# Fitting a helical binder to an SPX domain

How do you cover a long, greasy surface that is studded with positive charge? That is the problem posed by this SPX domain-containing protein from Thalictroideae, whose helices mix leucines, isoleucines and aromatic rings with arginines and lysines. All structures and outcomes here are computed predictions, plausible but unverified by experiment.

The target sequence: MEENDGSMFLVMELVSEYLNQPYNDLLEELRRYRSEFHELCEERRSDVNKLVDQRRRFEEEGVIPSVDLNKALDSLSHQIQEDYNRIDASITSKILEMKEIYLLQYRILMTRRIALMKSMRTSIKDELIGKKAVYYAYMWYAFVYVCVLVALYFK

The starting minibinder, with 67 residues and two helices: DDLEEIIEEFLEKDFEILGEALEAIVNSDDDDDEKIVATTLSKSTSPVDEFFEKIRKNVRKRLLSDL

Predicted starting complex, target first:
Amino acid sequence: MEENDGSMFLVMELVSEYLNQPYNDLLEELRRYRSEFHELCEERRSDVNKLVDQRRRFEEEGVIPSVDLNKALDSLSHQIQEDYNRIDASITSKILEMKEIYLLQYRILMTRRIALMKSMRTSIKDELIGKKAVYYAYMWYAFVYVCVLVALYFK
Amino acid sequence: DDLEEIIEEFLEKDFEILGEALEAIVNSDDDDDEKIVATTLSKSTSPVDEFFEKIRKNVRKRLLSDL
Repeated sequence: MEENDGSMFLVMELVSEYLNQPYNDLLEELRRYRSEFHELCEERRSDVNKLVDQRRRFEEEGVIPSVDLNKALDSLSHQIQEDYNRIDASITSKILEMKEIYLLQYRILMTRRIALMKSMRTSIKDELIGKKAVYYAYMWYAFVYVCVLVALYFK
Repeated sequence: DDLEEIIEEFLEKDFEILGEALEAIVNSDDDDDEKIVATTLSKSTSPVDEFFEKIRKNVRKRLLSDL
């Protein structure tokens, strides 16, 4: 009656890890940081274009552009580099944080999986003579079950 | 897109590691649970490091393309 509860639980754990749900928050944060940097770059490009246009108008009028205009362009280049460095450092810090959280959760999950497999060990050994036949049978059932779940999801 | 490929590659390696752990448990008849857990986690460390490094490189390349 409940003979395949442990096998079903193991298959469901394998399937849930495949769906990459634990990484959705990481992916959203990384996309947010990239979007922030892209907007800053577009704003800085608009400012640079305005100063270049001003420089061109001075040259058309025969006026020599001032040192202040060149200093403003250098300042914008420096600001862009600092924005990149800040966002890159934030992304690196977030990735390291998520890696540590993932490793902790994975260690706990793996320990539980191994304990479940151990509780099934005598049942597995008693069923079949060949050890690989038991392993292949479990992998075949997990594959079929995943295929059924995928078919139901896309129905 | 590239992130989905990185995730799928990691999941394949994770499935292989779980299959090896199952085989070790079926072949073992003693109380080496802590050893099997330690071995399995040791096998997982390198794929996890590679996974997060590939993600970091992917994001950094996309940031540089905006410069």

Each variant adds mutations to the best design so far. Mutated residues always belong to the binder, and their contact partners to the target.

## The tail and the first helix

V59M/L67Q changes Val59, which rests on the target's Leu30 and Ile91, and terminal Leu67, which contacts Phe37, Cys41 and Arg45. The prediction flags a possible affinity gain, and both mutations carry forward. Met59 reaches Tyr33, Arg34, Phe37 and Ile91, while Gln67 only grazes the target. Methionine's longer reach may help, although the binder also shifts.

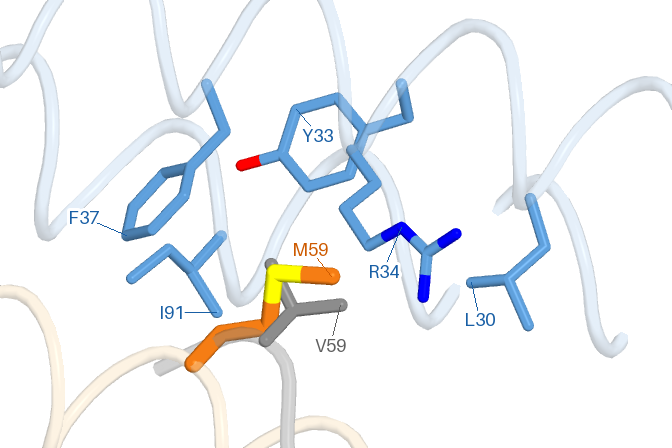
V59M, with the old side chain gray, the new one orange, and target residues including Tyr33, Phe37 and Ile91 blue. Only one of the repeated predictions is pictured each time, with dashes for its possible hydrogen bonds; a bond that most other predictions lack is treated as absent in the text.

D30E/Q67L alters two light contacts, Asp30 near the target's Arg121 and Gln67 near Arg44 and Tyr84. With these mutations, predicted binding is poorer. Leu67 regains Phe37, but the binder moves and its Leu41 leaves the target's Tyr106. A greasy last residue apparently offers no automatic benefit.

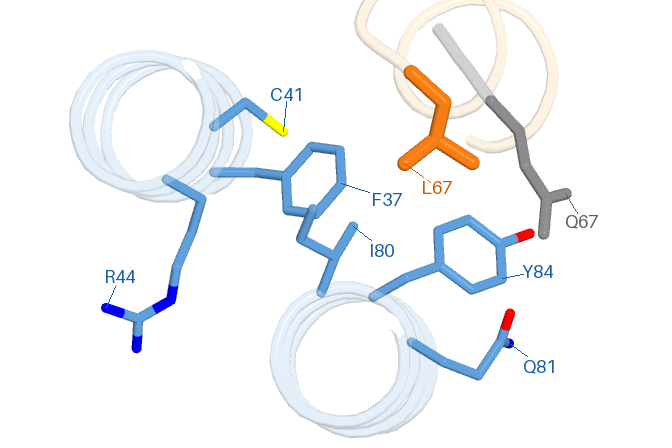
Q67L beside the target's Phe37, Arg44 and Tyr84.

L18R/D30Y/R60K replaces Leu18 on the target's Met110, Asp30 near Arg121, and Arg60, which forms a salt bridge with Asp88. The variant is predicted to rank far below the best design so far. No reliable binding arrangement emerges. Arginine at position 18 might be repelled by the target's Arg113, but any of the three mutations could be responsible.

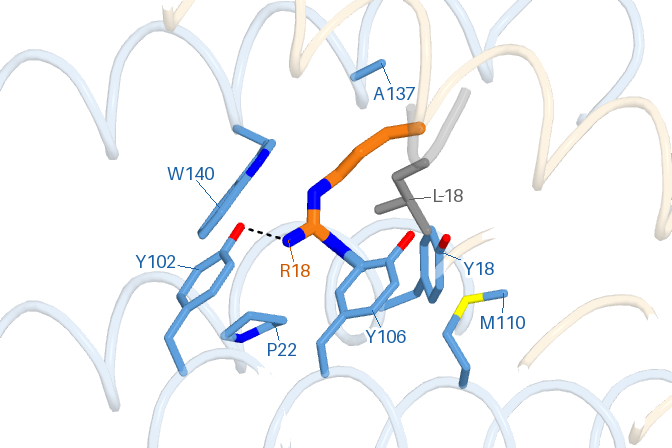
L18R near the target's Tyr106 and Met110.

## Along the second helix

R56I/L63N changes Arg56, lying against the target's Ile91 and Ile95, and Leu63, nestled among Phe37, Tyr84, Ile87 and Asp88. The pair is predicted to reduce affinity. Ile56 keeps Ile95, but Asn63 only brushes its neighbors. A polar amide probably suits this largely nonpolar pocket poorly.

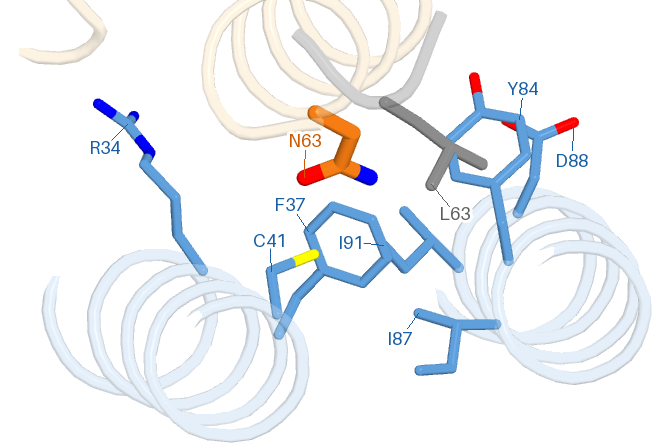
L63N among the target's Phe37, Tyr84, Ile87 and Ile91.

F52Y/Q67V alters the loosely engaged Gln67 and adds a hydroxyl to Phe52, which sits among the target's Leu26, Ile95, Met98 and Lys99. The model flags a possible large loss of affinity. The binder shifts, Tyr52 loses Leu26, and Val67's backbone hydrogen bonds to Arg45. Burying a hydroxyl may be costly, though valine could share the blame.

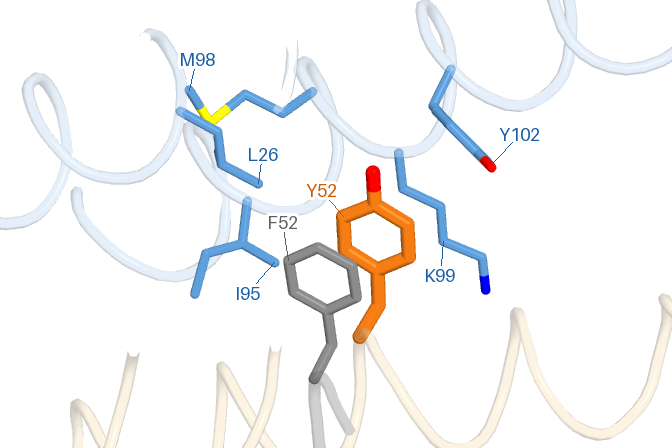
F52Y among the target's Leu26, Ile95, Met98 and Lys99.

D30E/T45D/F51M changes Asp30 near the target's Arg121, Thr45 with no steady partner, and Phe51 on Leu26. Binding is expected to be better, and all three are kept. Met51 touches both Leu26 and Tyr102, Glu30 skims Lys118 and Arg121, and Asp45 has no lasting contact. A flexible side chain and extra negative charge near a basic surface could each contribute.

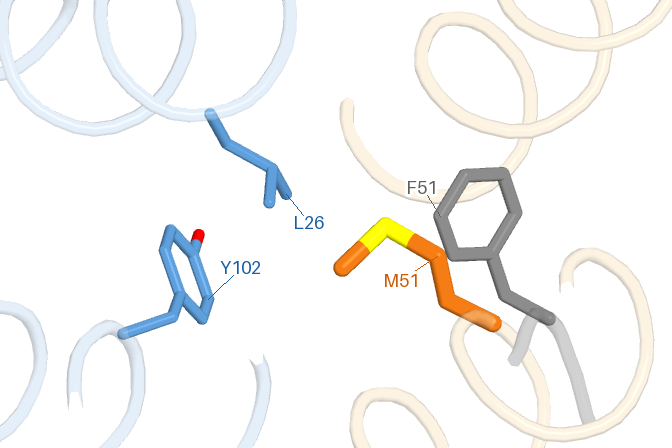
F51M beside the target's Leu26 and Tyr102.

## Where polar and nonpolar patches meet

I7Q/L18T makes two first-helix residues polar: Ile7, on the target's Leu27 and Leu30, and Leu18, now against Met12, Val15, Arg113 and Met117. The variant is predicted to rank above the best design so far and takes its place. In a shifted pose, Gln7 hydrogen bonds to Asn20 and leans on Tyr23, while Thr18 hydrogen bonds to Arg113. Finding polar partners plausibly repays the lost packing.

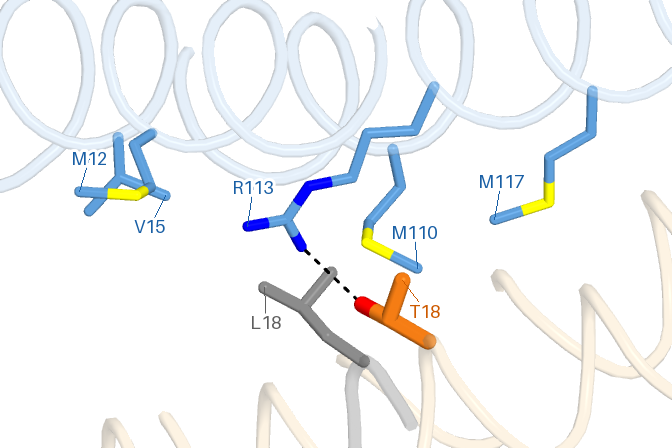
L18T near the target's Met110, Arg113 and Met117.

I6A/D49L/F52K replaces Ile6, which grazes the target's Tyr23, Asp49, paired with Lys99, and Phe52 in its pocket. Together they are predicted to reduce affinity sharply. The binder can no longer be placed with confidence. Removing a salt bridge while putting lysine into a greasy site beside the target's Lys99 is a likely cause.

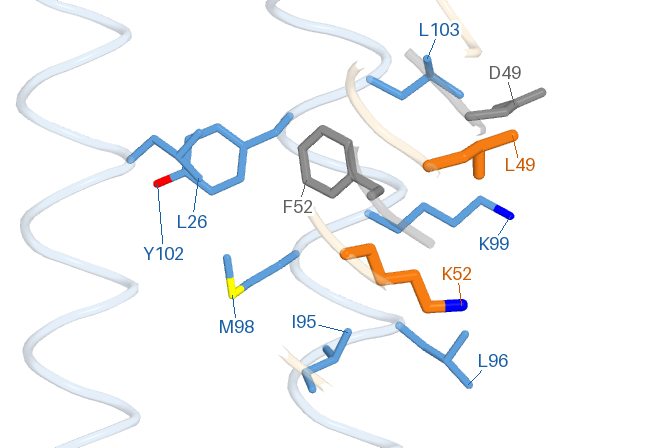
F52K and D49L near the target's Ile95, Lys99 and Tyr102.

I25L/R62E changes Ile25, which contacts the target's Met117, Lys118 and Arg121, and Arg62, which lies against the similarly charged Arg34. The prediction suggests little change in affinity, and the pair is not kept. Leu25 retains Met117 and Lys118, and Glu62 forms a salt bridge with Arg34. Packing lost elsewhere may offset that attraction.

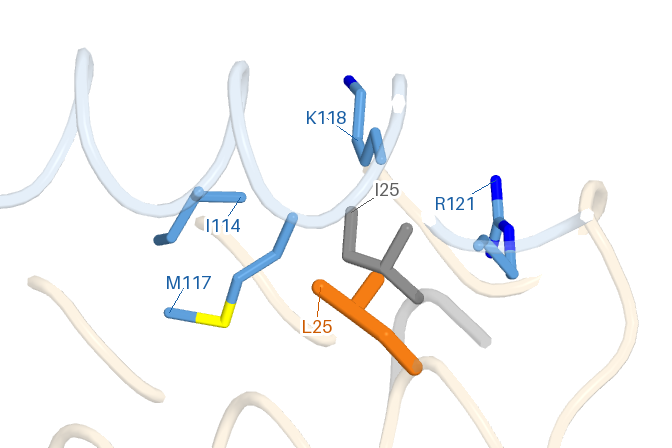
I25L beside the target's Met117, Lys118 and Arg121.

Q7I/L63V/D66P alters Gln7 at the target's Asn20 and Tyr23, Leu63 in the Phe37 pocket, and Asp66, paired with Arg34. Predicted binding is comparable, so the best design so far stands. As the binder shifts, Ile7 finds Tyr23, Leu26 and Leu27, Val63 keeps Phe37 and Ile91, and Pro66 loses the salt bridge. New nonpolar contacts may balance the lost polar ones.

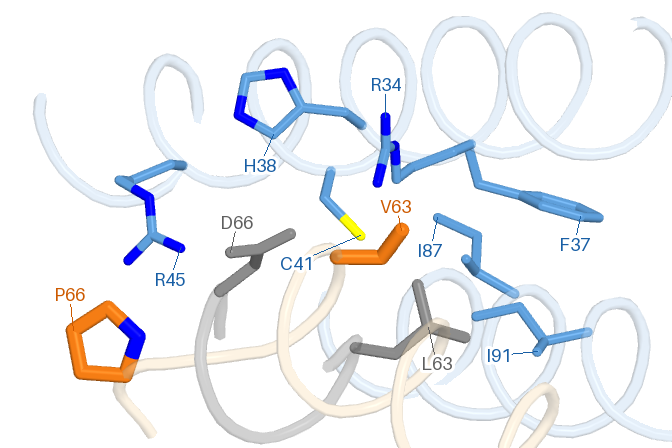
L63V and D66P near the target's Arg34, Phe37, Arg45 and Ile91.

## The outer edges of the site

L3T/L22S shrinks Leu3, at the target's Tyr23 and Leu27, and Leu22, on Met117 and Ile124. The variant is expected to rank alongside the best design so far and is set aside. Thr3 preserves the Leu27 contact and a backbone hydrogen bond to Tyr23, while Ser22 still meets Met117. Neither position appears to need leucine's bulk.

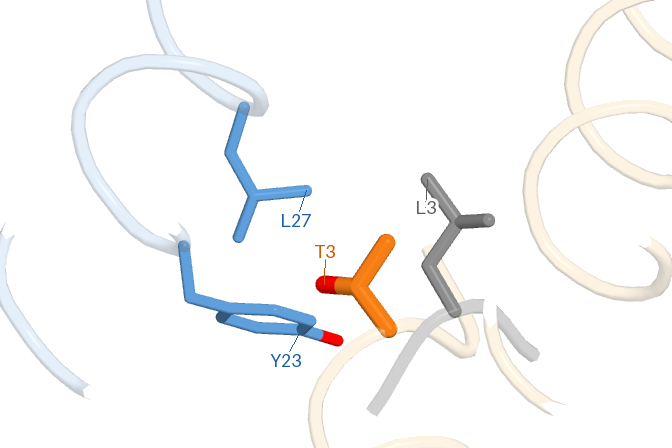
L3T beside the target's Tyr23 and Leu27.

D1E/L3M/L64F changes Asp1, paired with the target's Arg31, Leu3 at Tyr23 and Leu27, and Leu64 on Tyr84. The combination is predicted to reduce affinity. Glu1 loses the salt bridge, Met3 keeps its partners, and Phe64 adds Phe37 and Asp88. The ring may crowd the binder's Leu63, which loses the target's Tyr84.

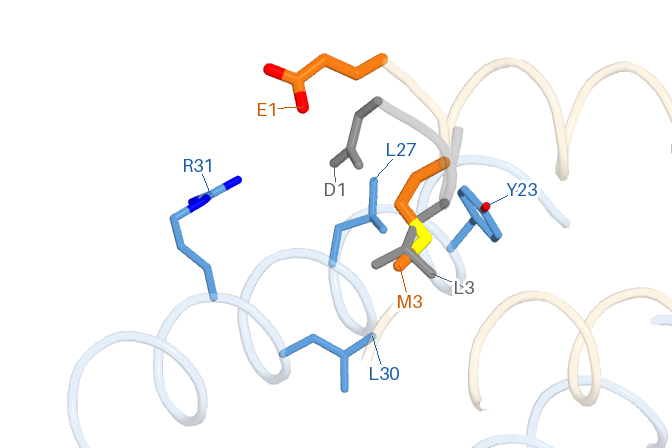
L3M and D1E near the target's Tyr23, Leu27 and Arg31.

D29Q/D66R removes two acids: Asp29, in a loop brushing the target's Arg121, and Asp66, against Arg34 and Phe37. The model flags a possible steep drop in affinity. Gln29 has no steady partner, and Arg66 makes only a backbone hydrogen bond to Arg45. Since the Pro66 variant tolerates losing the Arg34 salt bridge, added positive charge seems the likelier problem.

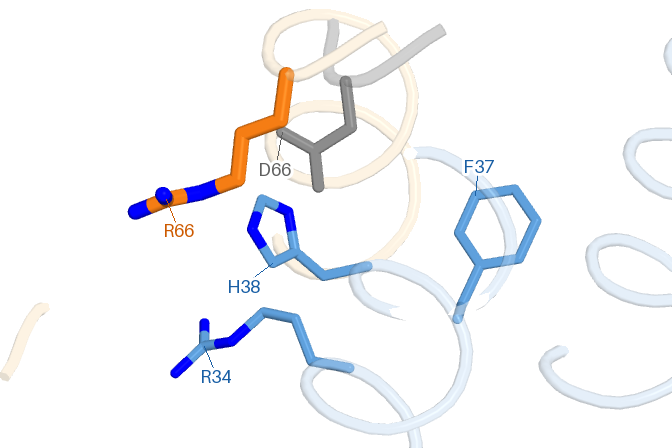
D66R beside the target's Arg34, Phe37 and His38.

## The nonpolar face and its borders

D29M/F52M/L64M puts methionine in place of Asp29 near the target's Arg121, Phe52 in the Ile95 pocket, and Leu64 on Tyr84. Binding is expected to be far poorer. No dependable pose remains to explain why, but a flexible chain may not fill the pocket as a flat ring does.

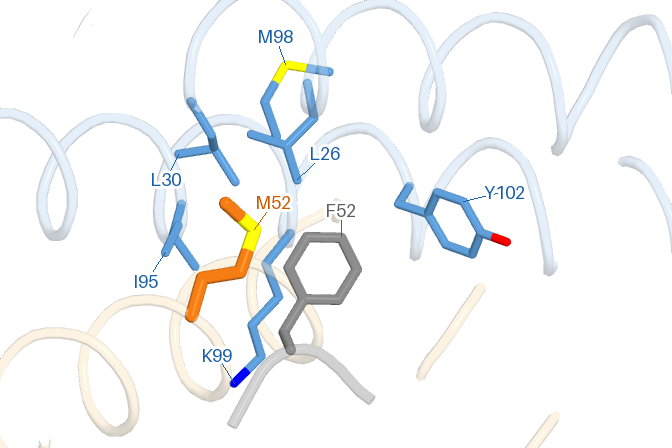
F52M, laid onto the earlier design's pose, among the target's Leu26, Ile95, Met98 and Tyr102.

I6E/L64W changes Ile6, just touching the target's Tyr23, and Leu64 on Tyr84. The variant is predicted to rank below the best design so far. Both new residues keep the same partners, but the binder's Leu63 loses the target's Arg34 and Asp88. Again, a ring at position 64 may disturb its neighbor.

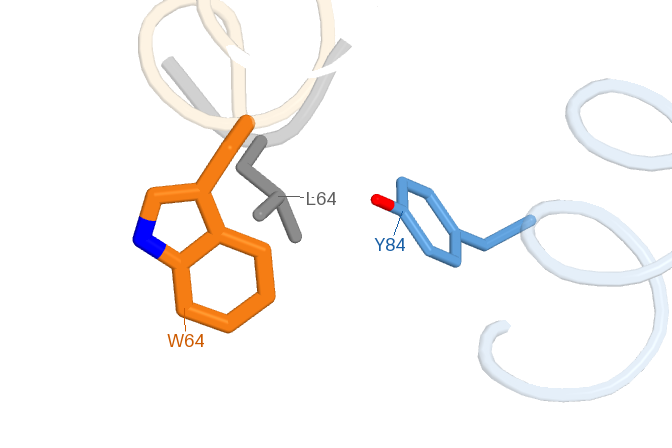
L64W beside the target's Tyr84.

L41Q/F52Y alters Leu41, resting on the target's Arg107, and Phe52, surrounded by Leu26, Ile95, Met98, Lys99 and Tyr102. The pair is predicted to weaken binding. Gln41 hydrogen bonds to Thr111 and Tyr52 keeps every partner, so contacts alone explain little. Stripping water from the hydroxyl could penalize both Tyr52 variants.

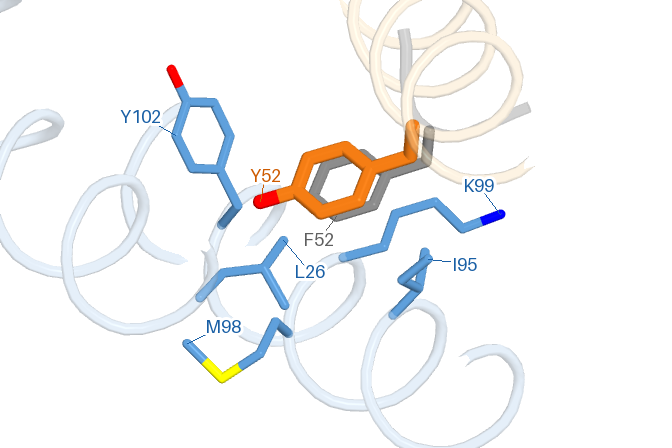
F52Y among the target's Leu26, Ile95, Met98, Lys99 and Tyr102.

V26L/M51S/R62D changes Val26 on the target's Ile124, Lys125 and Leu128, Met51 on Tyr23 and Tyr102, and Arg62 beside Arg34. The prediction flags a possible affinity loss. Leu26 retains only Ile124, Ser51 loses steady contact, and Asp62 pairs with Arg34. The salt bridge probably cannot repay the missing packing.

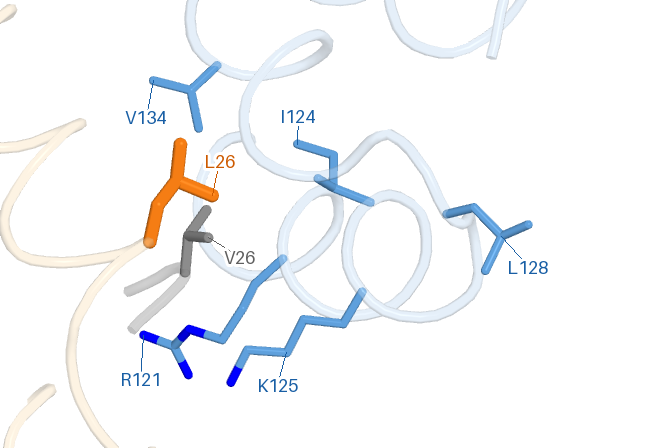
V26L near the target's Ile124, Lys125 and Leu128.

## The whole interface

The best design overall combines V59M/L67Q, D30E/T45D/F51M and I7Q/L18T, and is predicted to rank far above the start.

Its sequence: DDLEEIQEEFLEKDFEITGEALEAIVNSDEDDDEKIVATTLSKSDSPVDEMFEKIRKNMRKRLLSDQ

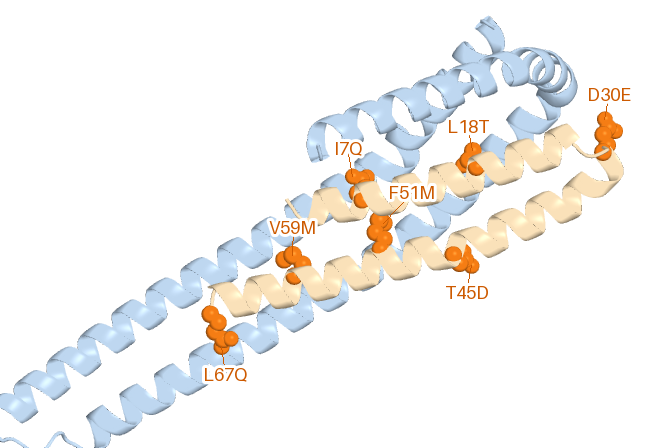
The final complex, with the target pale blue, the binder pale orange, and side chains that differ from the start as orange spheres.

Because the mutations come in groups, preferences at single positions are inferences. The predictions favor a nonpolar stripe along the binder's second helix, centered on Phe52 against the target's Leu26, Ile95, Met98 and Tyr102. Every variant replacing that phenylalanine fares worse. Methionines at binder positions 51 and 59, leucine or perhaps valine at 63, and leucine at 64 continue the stripe, while Ile25 and Val26 cover the far end of the site.

Around this core, the predictions favor the binder's Thr18 as a hydrogen-bond partner for the target's Arg113, and accept glutamine or isoleucine at position 7. They also favor keeping acids such as the binder's Asp49 and Asp66 opposite the target's Lys99 and Arg34, although an extra salt bridge from position 62 brings no evident gain. They disfavor polar groups in the greasy pockets, bulky rings at 64, and new arginines at 18 or 66, facing an already positive surface.